# Fitting a minibinder to a DUF4243 domain-containing protein

How do you grip a surface where oily side chains sit right beside charged ones? Covering the oily patches pays, but covering a charge or an amide strips away its water, and that is costly unless you supply a new partner. That was the problem posed by our target, a DUF4243 domain-containing protein from Burkholderiales.

Here is the target sequence: MTMQSVQQLDIFADSRDVMLRNDVLERLQRRDATAARTALERLAGDYPDDDTLAAMTMLVHELERATTAPFADHAALASARRHLEDEVVPAARRTLSAQTVHAWLAPCWRELSARAATLAFRGTDAENHAAPLWLLAGDWAAARDAVEGIESWWRIPAPLAWMTEARYRAAGLDTAWPLLAELAWLAPVRFAALLSALGDASLDTLRRRFDAAFPGTGEVDDYAWFPAWLLVVKPALAGQLGEARVQRDRAASRATALLGEILRREHEGDQHELVSLRQAFSRMHAGLFEAYMATRNVQHR

And here is the starting design, a helical minibinder of 83 residues: SKYDKFFFQMRFLIMLYQKHGKKKAAREQIVAFAKELAEEFNNPQLQGFYEFFKKHVLAKGDYDELENAFDDFRDSFYDDLNS

This is the structural model for those sequences.
């Protein structure tokens, strides 16, 4: 054996499977269906047992099937949405990094949203509407426009939640406070879910404080009182929360409005009826009233 | 974009790290290739990513962290290019 026959270890010479996988990923990232299919066929041909093939095949197929045809009915939308949720999203998560999955899927959601544009909102089947699909696509203006097409949308939990998210995403938390309050009153379960989905650091902190300190039952319906509780711990939000549409049939909404009036009178030095207003508030929620009074005691020291 | 080559080849090296990164000799070869790649472009931001890549790979850093950092850097780099 000569010196020239001594083998040198070179990991690059024996990594064709990695090279072929990288080729598929590059074409998927570019959303080039034809090139991605060609690269996938090379990988499958040389490495038929590669564990990435199933997921990559699903993504290439999704690129190949793109269409602009409107959905004929809600059942057709439901089928397409379930396919995207149950097959395409998991394939994207297995194939693409966590950082890129949302951006790669956004055109898929945009396609569904555009094809759903003529389907009316149905309360018993809320998720099969363009508005929540526009939110998944990241088009906040299109989501808002779709919600605005729903008659009396602010009185319906799902459309109200969609508009709240759209406003938050487009213009930030300060603009969303009125709708967040309305959602908390109308639909505490959806409100709690939305707080989790938004991932806002300030809201997360406030939610943790609320969960630890709010003197309630410990049930999700306690979140109806989140806006009134906010006025106790952050009275500076009174202006923004005062822009919310009052829901007279809901005690938590009336209590928020009443506490806003109490705080306004305190700020202006107007003692008229203040005792009476405080007594009314205490009858609405005794535990929250005690928390409010505790803030008055600190301020009088 | 001329920077497509950098990102295509850097992703290949990250995937090689996933496959071979348990071996010290492989980590050293991967870093050596990444160094030559970064030097080809004479760009401070790409050199900065190479320095992070080198440190992470030689310390046997987590693959998922490396992949996420790469994607963040690529997106940020192209955003700056379009400013």
């Amino acid at each position: 054996m000569t010196m020239q026959s001594v083998q040198q270890l070179d990991i690059f010479a024996d990594s064709r499977d990695v090279m072929l996988r990288n080729d598929v990923l590059e074409r998927l990232q570019r959303r080039d269906a034809t090139a991605a299919r060609t690269a996938l066929e090379r990988l499958a041909g040389d490495y038929p047992d590669d564990d990435t093939l199933a997921a990559m095949t699903m993504l290439v197929h999704e690129l190949e099937r793109a269409t602009t045809a409107p959905f004929a009915d809600h059942a057709a939308l439901a089928s397409a949405r379930r396919h995207l949720e149950d097959e395409v999203v998991p394939a994207a998560r297995r194939t693409l990094s966590a950082q890129t999955v949302h951006a790669w899927l956004a055109p898929c959601w945009r396609e569904l949203s555009a094809r759903a544009a003529t389907l009316a909102f149905r309360g018993t089947d809320a998720e099969n509407h363009a508005a929540p699909l526009w939110l998944l696509a990241g088009d906040w203006a299109a989501a808002r426009d779709a919600v605005e097409g729903i008659e009396s949308w602010w009185r319906i939990p799902a459309p109200l939640a969609w508009m709240t998210e759209a406003r938050y995403r487009a213009a930030g938390l300060d603009t969303a406070w009125p709708l967040l309050a309305e959602l908390a009153w109308l639909a505490p379960v959806r409100f709690a879910a939305l707080l989790s989905a938004l991932g806002d650091a300030s809201l997360d902190t406030l939610r943790r404080r609320f969960d630890a300190a709010f003197p309630g039952t410990g049930e999700v319906d306690d979140y109806a009182w989140f806006p009134a509780w906010l006025l106790v711990v952050k009275p500076a939000l009174a202006g923004q929360l005062g822009e919310a549409r009052v829901q007279r049939d809901r005690a938590a909404s009336r209590a928020t409005a009443l506490l806003g009036e109490i705080l306004r009178r305190e700020h202006e030095g107007d003692q008229h009826e203040l005792v009476s207003l405080r007594q009314a508030f205490s009858r609405m929620h005794a535990g929250l009233f005690e928390a409010y009074m505790a803030t008055r005691n600190v301020q009088h020291r | 974009s001329k920077y497509d080559k950098f990102f295509f080849q850097m992703r290949f090296l990250i995937m090689l790290y996933q496959k071979h990164g348990k071996k010290k000799a492989a980590r050293e070869q991967i870093v050596a290739f990444a160094k030559e790649l970064a030097e080809e472009f004479n760009n401070p931001q790409l050199q900065g990513f190479y320095e992070f890549f080198k440190k992470h790979v030689l310390a046997k850093g987590d693959y998922d962290e490396l992949e996420n950092a790469f994607d963040d850097f690529r997106d940020s780099f192209y955003d700056d290019l379009n400013s």

All the structures and binding effects that follow were predicted by computer, not measured at the bench.

In the starting complex, the binder's helix 1 lay along the target from I11 to R30. Helix 2 touched target F12, and helix 4 met a separate patch running from target S97 to T100. Each trial made one swap in the best design so far, which I'll call the baseline.

## Trial 1: D72G

With D72G, in helix 4, the binder was predicted to hold the target more tightly. The aspartate had rested against target Q99 and formed a hydrogen bond with it. Glycine kept no lasting contact, although elsewhere binder Q29 came to lie against target Q8.

Why would giving up a hydrogen bond help? Perhaps it never repaid the cost of partly drying a carboxylate. D72G went into the baseline.

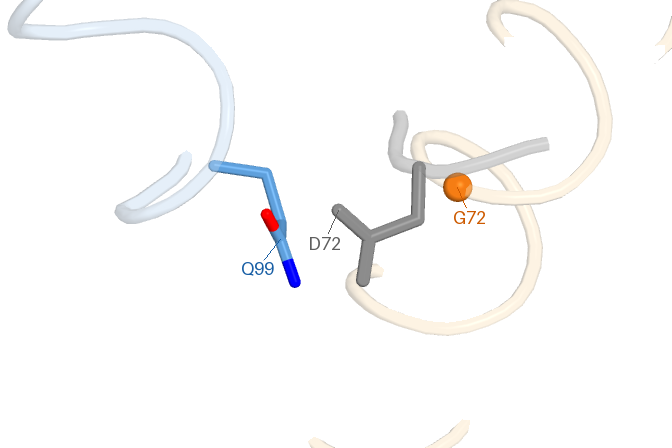
D72G beside target Q99, with the old side chain in gray, the new residue in orange and the target in blue. Throughout, dashed lines are the polar contacts of just the one model drawn; the text counts only contacts that most of the models share.

## Trial 2: F8S

For predicted binding, F8S in helix 1 was very harmful. The phenylalanine had lain across target N22, D23 and E26, with a backbone hydrogen bond to N22. With serine, the binder could no longer be placed reliably on the target.

Notice that all of those partners were polar. Even polar side chains have carbon stretches that a ring can cover, and serine was probably too small to do so. We kept F8.

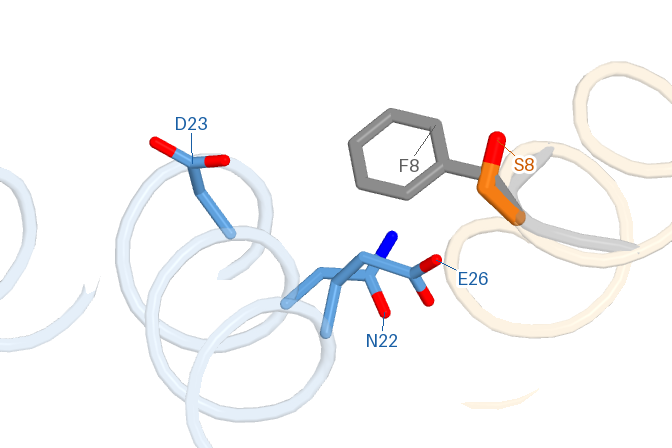
F8S laid onto the earlier design's pose, with target N22, D23 and E26.

## Trial 3: M15N

Relative to the baseline, M15N made the design a much poorer binder in the prediction. From helix 1, methionine had nestled among target V18, R21, N22 and L25, and the asparagine variant found no convincing way to dock. A flexible, nonpolar chain suits valine, leucine and the stem of an arginine, whereas a short amide presumably offered too little reach and too much polarity. M15 stayed.

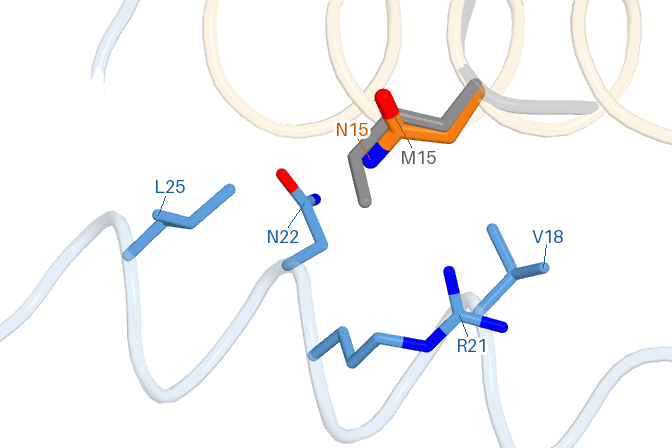
M15N superimposed on the earlier design's pose, among target V18, R21, N22 and L25.

## Trial 4: F33R

The F33R variant was expected to bind more avidly than the baseline. This helix 2 phenylalanine had touched target M1 and F12. Arginine kept only the contact with F12, and binder Q29 parted from target Q8.

So the contacts alone did not explain the gain. One possibility is that arginine could lean on the aromatic ring while leaving its charge in water. F33R was carried forward with D72G.

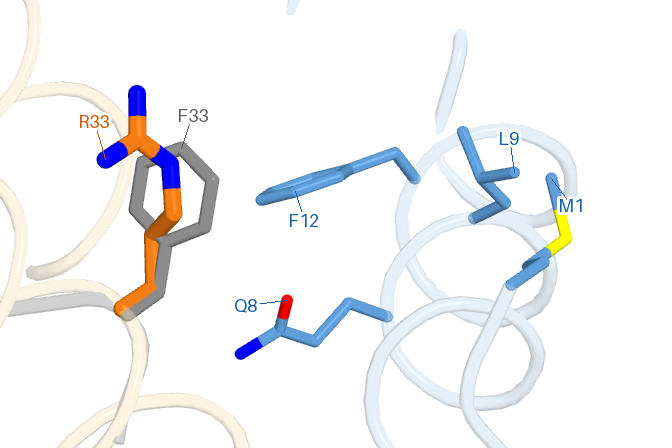
F33R with target M1, Q8, L9 and F12.

## Trial 5: F12W

Compared with the baseline, the binder carrying F12W showed a large loss of computed affinity. In helix 1, binder F12 had sat against a hydrophobic cluster made of the target's own F12, V18 and M19. Tryptophan touched the very same residues, so the partners offered no explanation. Its larger ring may have fitted awkwardly, or buried its NH without an acceptor. The phenylalanine remained.

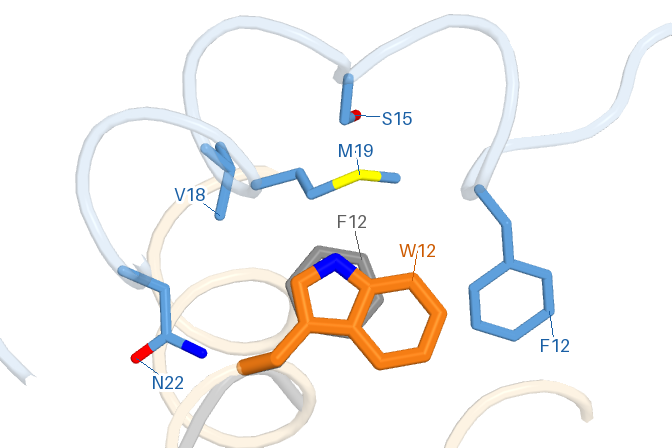
The binder's F12W swap with target F12, S15, V18, M19 and N22.

## Trial 6: R11S

The affinity of the R11S variant was estimated to be far below that of the baseline. This helix 1 arginine had made hydrogen bonds to target N22 and Q29, and had lain against target E26 in a salt bridge. With serine, no dependable binding arrangement emerged. A small, neutral hydroxyl could hardly span those partners or answer the glutamate's charge, which probably accounted for the loss. The swap was dropped.

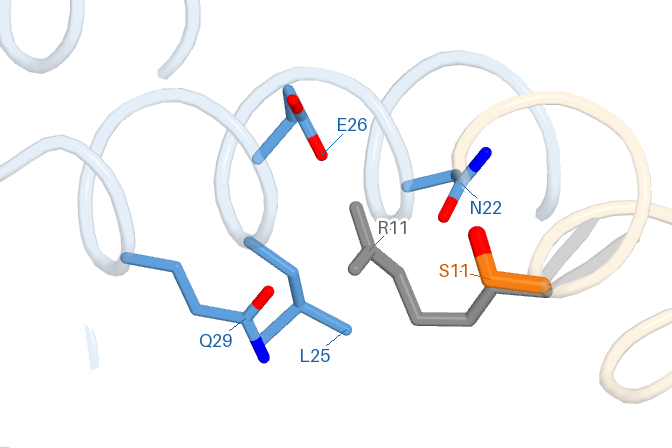
R11S placed on the earlier design's pose, with target N22, L25, E26 and Q29.

## Trial 7: F8K

With F8K, the modelled binder appeared to bind less tightly. Lysine preserved the backbone hydrogen bond to target N22 and the contact with E26, and it formed a salt bridge with D23. But it gave up the ring's packing against N22 and D23, and brought its positive charge near target R27.

The loss was milder than with serine, which suggests that a long chain could replace part of what the ring provided. Even with a new salt bridge on offer, though, F8 kept its place.

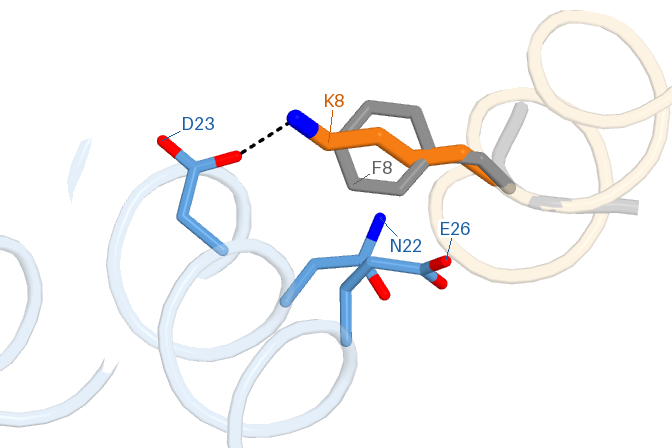
F8K next to target N22, D23 and E26.

## Trial 8: M15A

The M15A swap was severely damaging to predicted binding. Where methionine had reached target V18, R21, N22 and L25, alanine offered only a methyl group, and the binder's position became uncertain. Alanine is nonpolar, so unwanted polarity could not be the whole story at this position. Filling the space seemed to matter too. The baseline was unchanged.

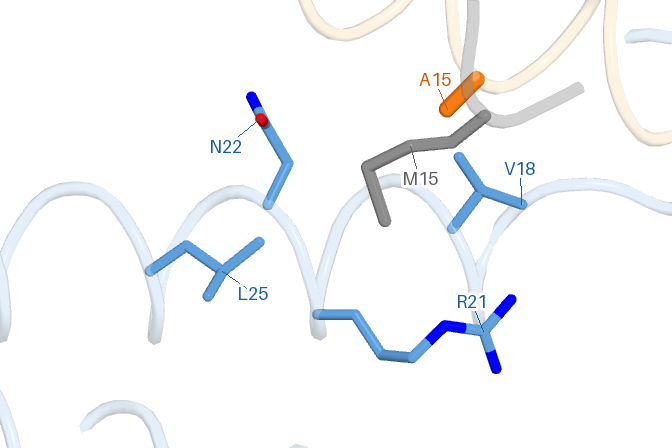
M15A amid target V18, R21, N22 and L25.

## Trial 9: F41Y

Set against the baseline, F41Y gave a roughly equivalent binder in the calculation. Neither the phenylalanine nor the tyrosine at this helix 2 position was in sustained contact with the target, so the added hydroxyl apparently had little to help or hinder. The swap was not adopted.

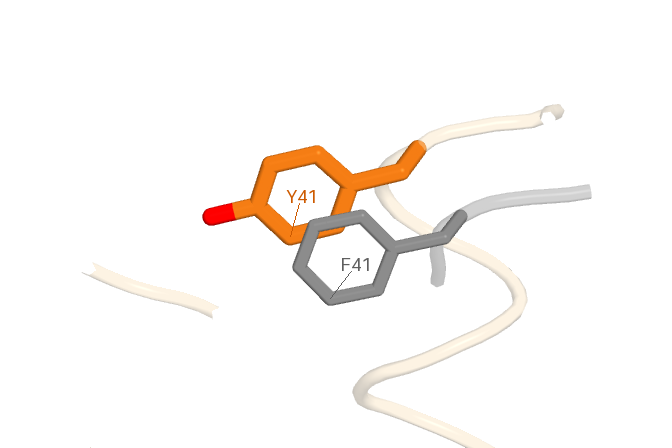
F41Y, with no target residue near enough to be drawn.

## Trial 10: Q29N

The Q29N variant was predicted to bind far less avidly than the baseline. Binder Q29, in helix 2, had only grazed target I11, yet shortening it by one methylene left the complex without a well-defined arrangement.

So light a contact did not explain so large a loss. Asparagine is less comfortable in a helix than glutamine and might have disturbed the binder itself, but that is conjecture. We kept the glutamine.

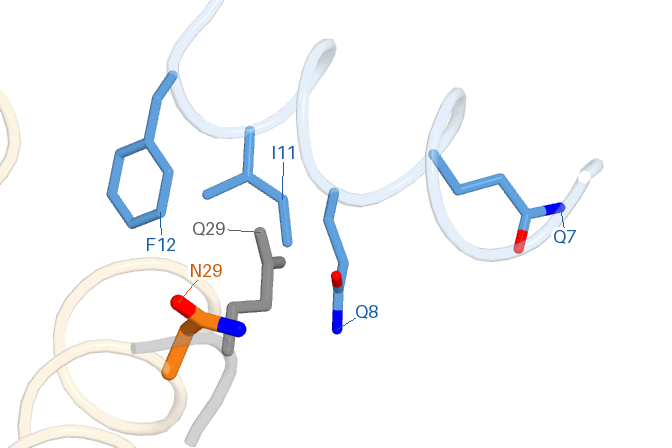
The binder's Q29N swap with target Q7, Q8, I11 and F12.

## Trial 11: M15Q

Next to the baseline, the binder carrying M15Q suffered a steep fall in predicted affinity. Methionine's fit against target V18, R21, N22 and L25 again gave way to an unsettled complex.

Glutamine has about the length of methionine but ends in a polar amide. Put that beside asparagine and alanine, and the likeliest reading is that this spot needed length and nonpolar character together. M15 was retained.

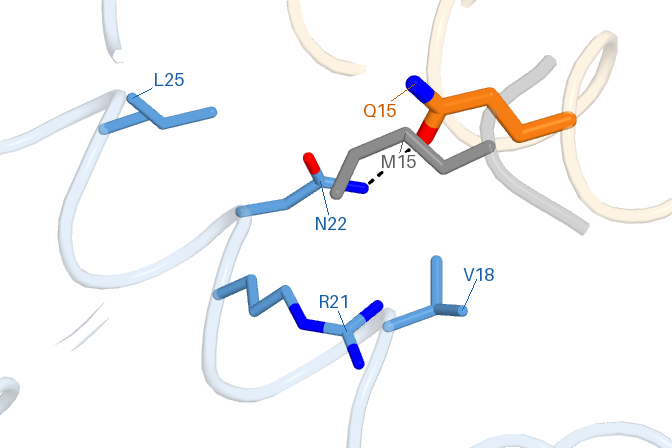
M15Q surrounded by target V18, R21, N22 and L25.

## Trial 12: K19H

For K19H, the computed affinity was much lower than the baseline's. This helix 1 lysine had formed a salt bridge with target D17 and a hydrogen bond to the backbone of target D14. The histidine variant had no trustworthy placement. Histidine is shorter, stiffer and mostly uncharged at neutral pH, so it probably could not serve this acidic corner. Lysine stayed.

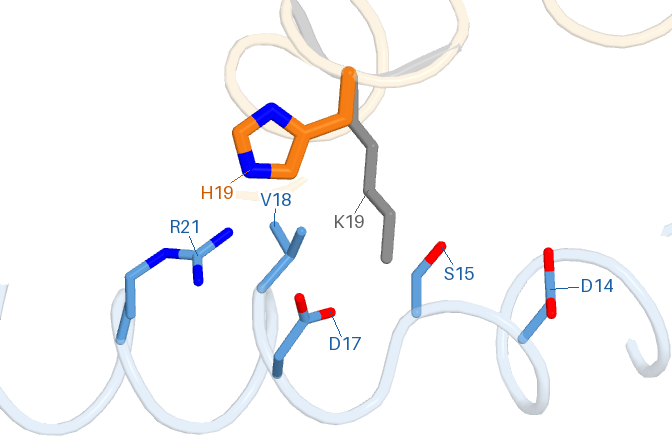
K19H overlaid on the earlier design's pose, with target D14, S15, D17, V18 and R21.

## Trial 13: D75I

With D75I, back in helix 4, the binder was expected to grip the target more tightly. Aspartate had only brushed target Q99, and isoleucine did the same, so the contacts left the gain unexplained. Removing a charge from an acid-rich helix may have eased repulsion within the binder. D75I joined the baseline.

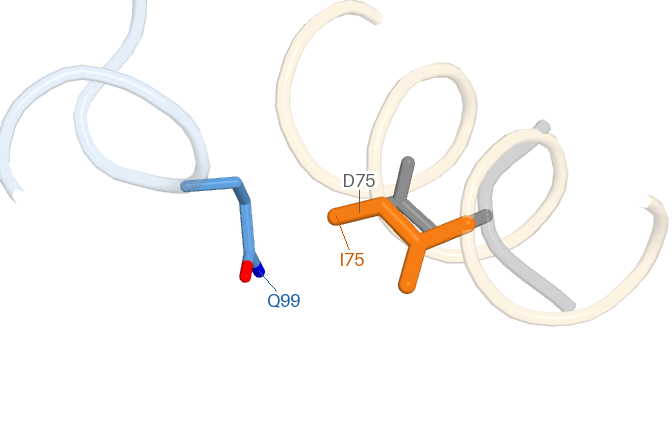
D75I near target Q99.

## Trial 14: L13V

For modelled binding, L13V was essentially inconsequential. The leucine, in helix 1, had just skimmed target F12, and the shorter valine made no persistent contact. The salt bridge between binder D4 and target R30 also disappeared, which suggests that neither interaction bore much weight. With no clear gain, we stayed with L13.

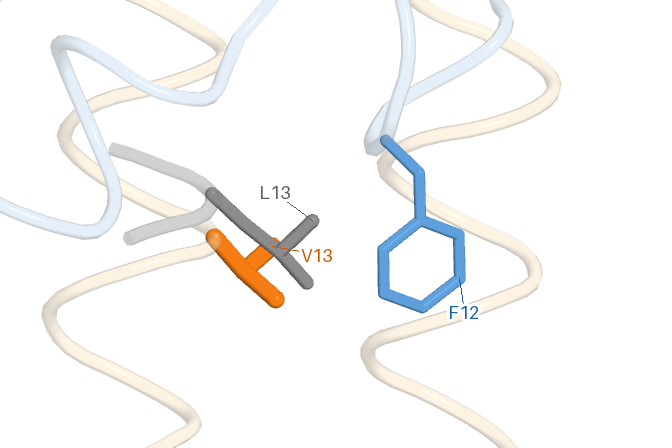
L13V beside target F12.

## Trial 15: E67M

Relative to the baseline, E67M made the design a better predicted binder. The glutamate in helix 4 had rested on target S97, which methionine scarcely reached. The other changes came elsewhere. Binder N68 gained a hydrogen bond to the backbone of target Q99, binder R11 settled against target E26, and binder L16 traded target V18 for S15.

The benefit may therefore have come from a small reseating of the binder, or from shedding another acid. E67M was carried forward.

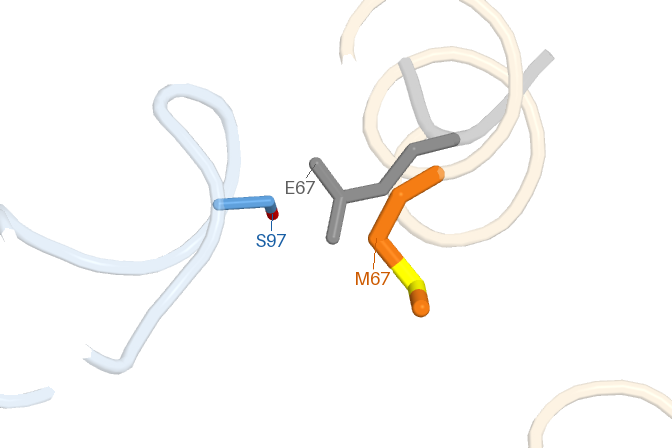
E67M alongside target S97.

## Trial 16: R11N

The R11N variant was computed to bind less avidly than the baseline. Asparagine kept the hydrogen bond to target N22, but lost the one to target Q29, the salt bridge with E26 and the packing along N22, L25 and E26.

The changes spread further. Binder D4 lost its salt bridge with target R30, and binder L16 shifted from target S15 back to V18. Target F12 lost touch with binder F12 and met binder Q29 instead. As with serine, a short, neutral residue seemed unable to replace arginine's reach and charge. R11 stayed.

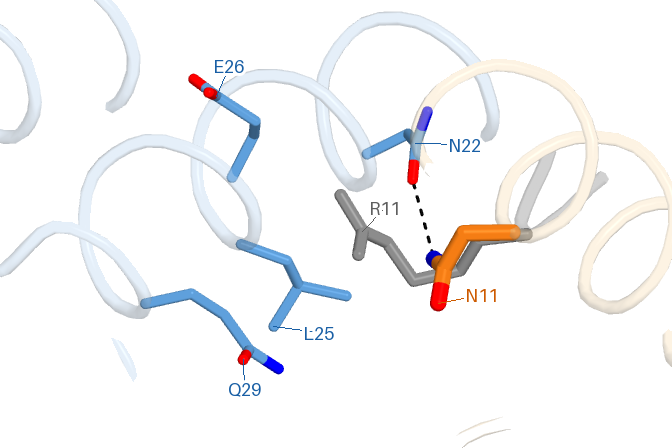
R11N with target N22, L25, E26 and Q29.

## D72G, F33R, D75I and E67M together

The best design overall was the baseline left by trial 15. It carried these four swaps and was predicted to bind far better than the start, with a confidently modelled interface.

Here is its sequence: SKYDKFFFQMRFLIMLYQKHGKKKAAREQIVARAKELAEEFNNPQLQGFYEFFKKHVLAKGDYDELMNAFDGFRISFYDDLNS

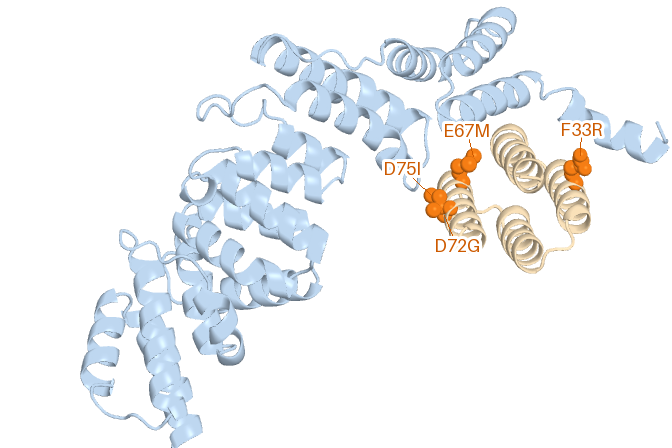
The whole final complex, with the target in pale blue, the binder in pale orange and the side chains that differ from the start as orange spheres.

So what did this target want from a binder? The predictions favored an interface carried by helix 1. At its center they preferred a long, nonpolar methionine at 15, against target V18 and L25, and phenylalanine over the bulkier tryptophan at 12. They also favored an aromatic ring at 8, covering target N22, D23 and E26. Flanking that center were two long, positive side chains, binder R11 for target E26 and binder K19 for target D14 and D17.

In helix 2, the predictions favored arginine at 33, beside target F12, and glutamine over asparagine at 29. In helix 4, they preferred uncharged residues to the acids at 67, 72 and 75, while binder N68 and D71, which were never varied, made the hydrogen bonds to target Q99 and S97.

The things to avoid, on this computed evidence, were shrinking the helix 1 anchors, putting an amide where methionine sat, trading the ring at 8 for a salt bridge, and replacing the long positive residues with shorter, neutral ones.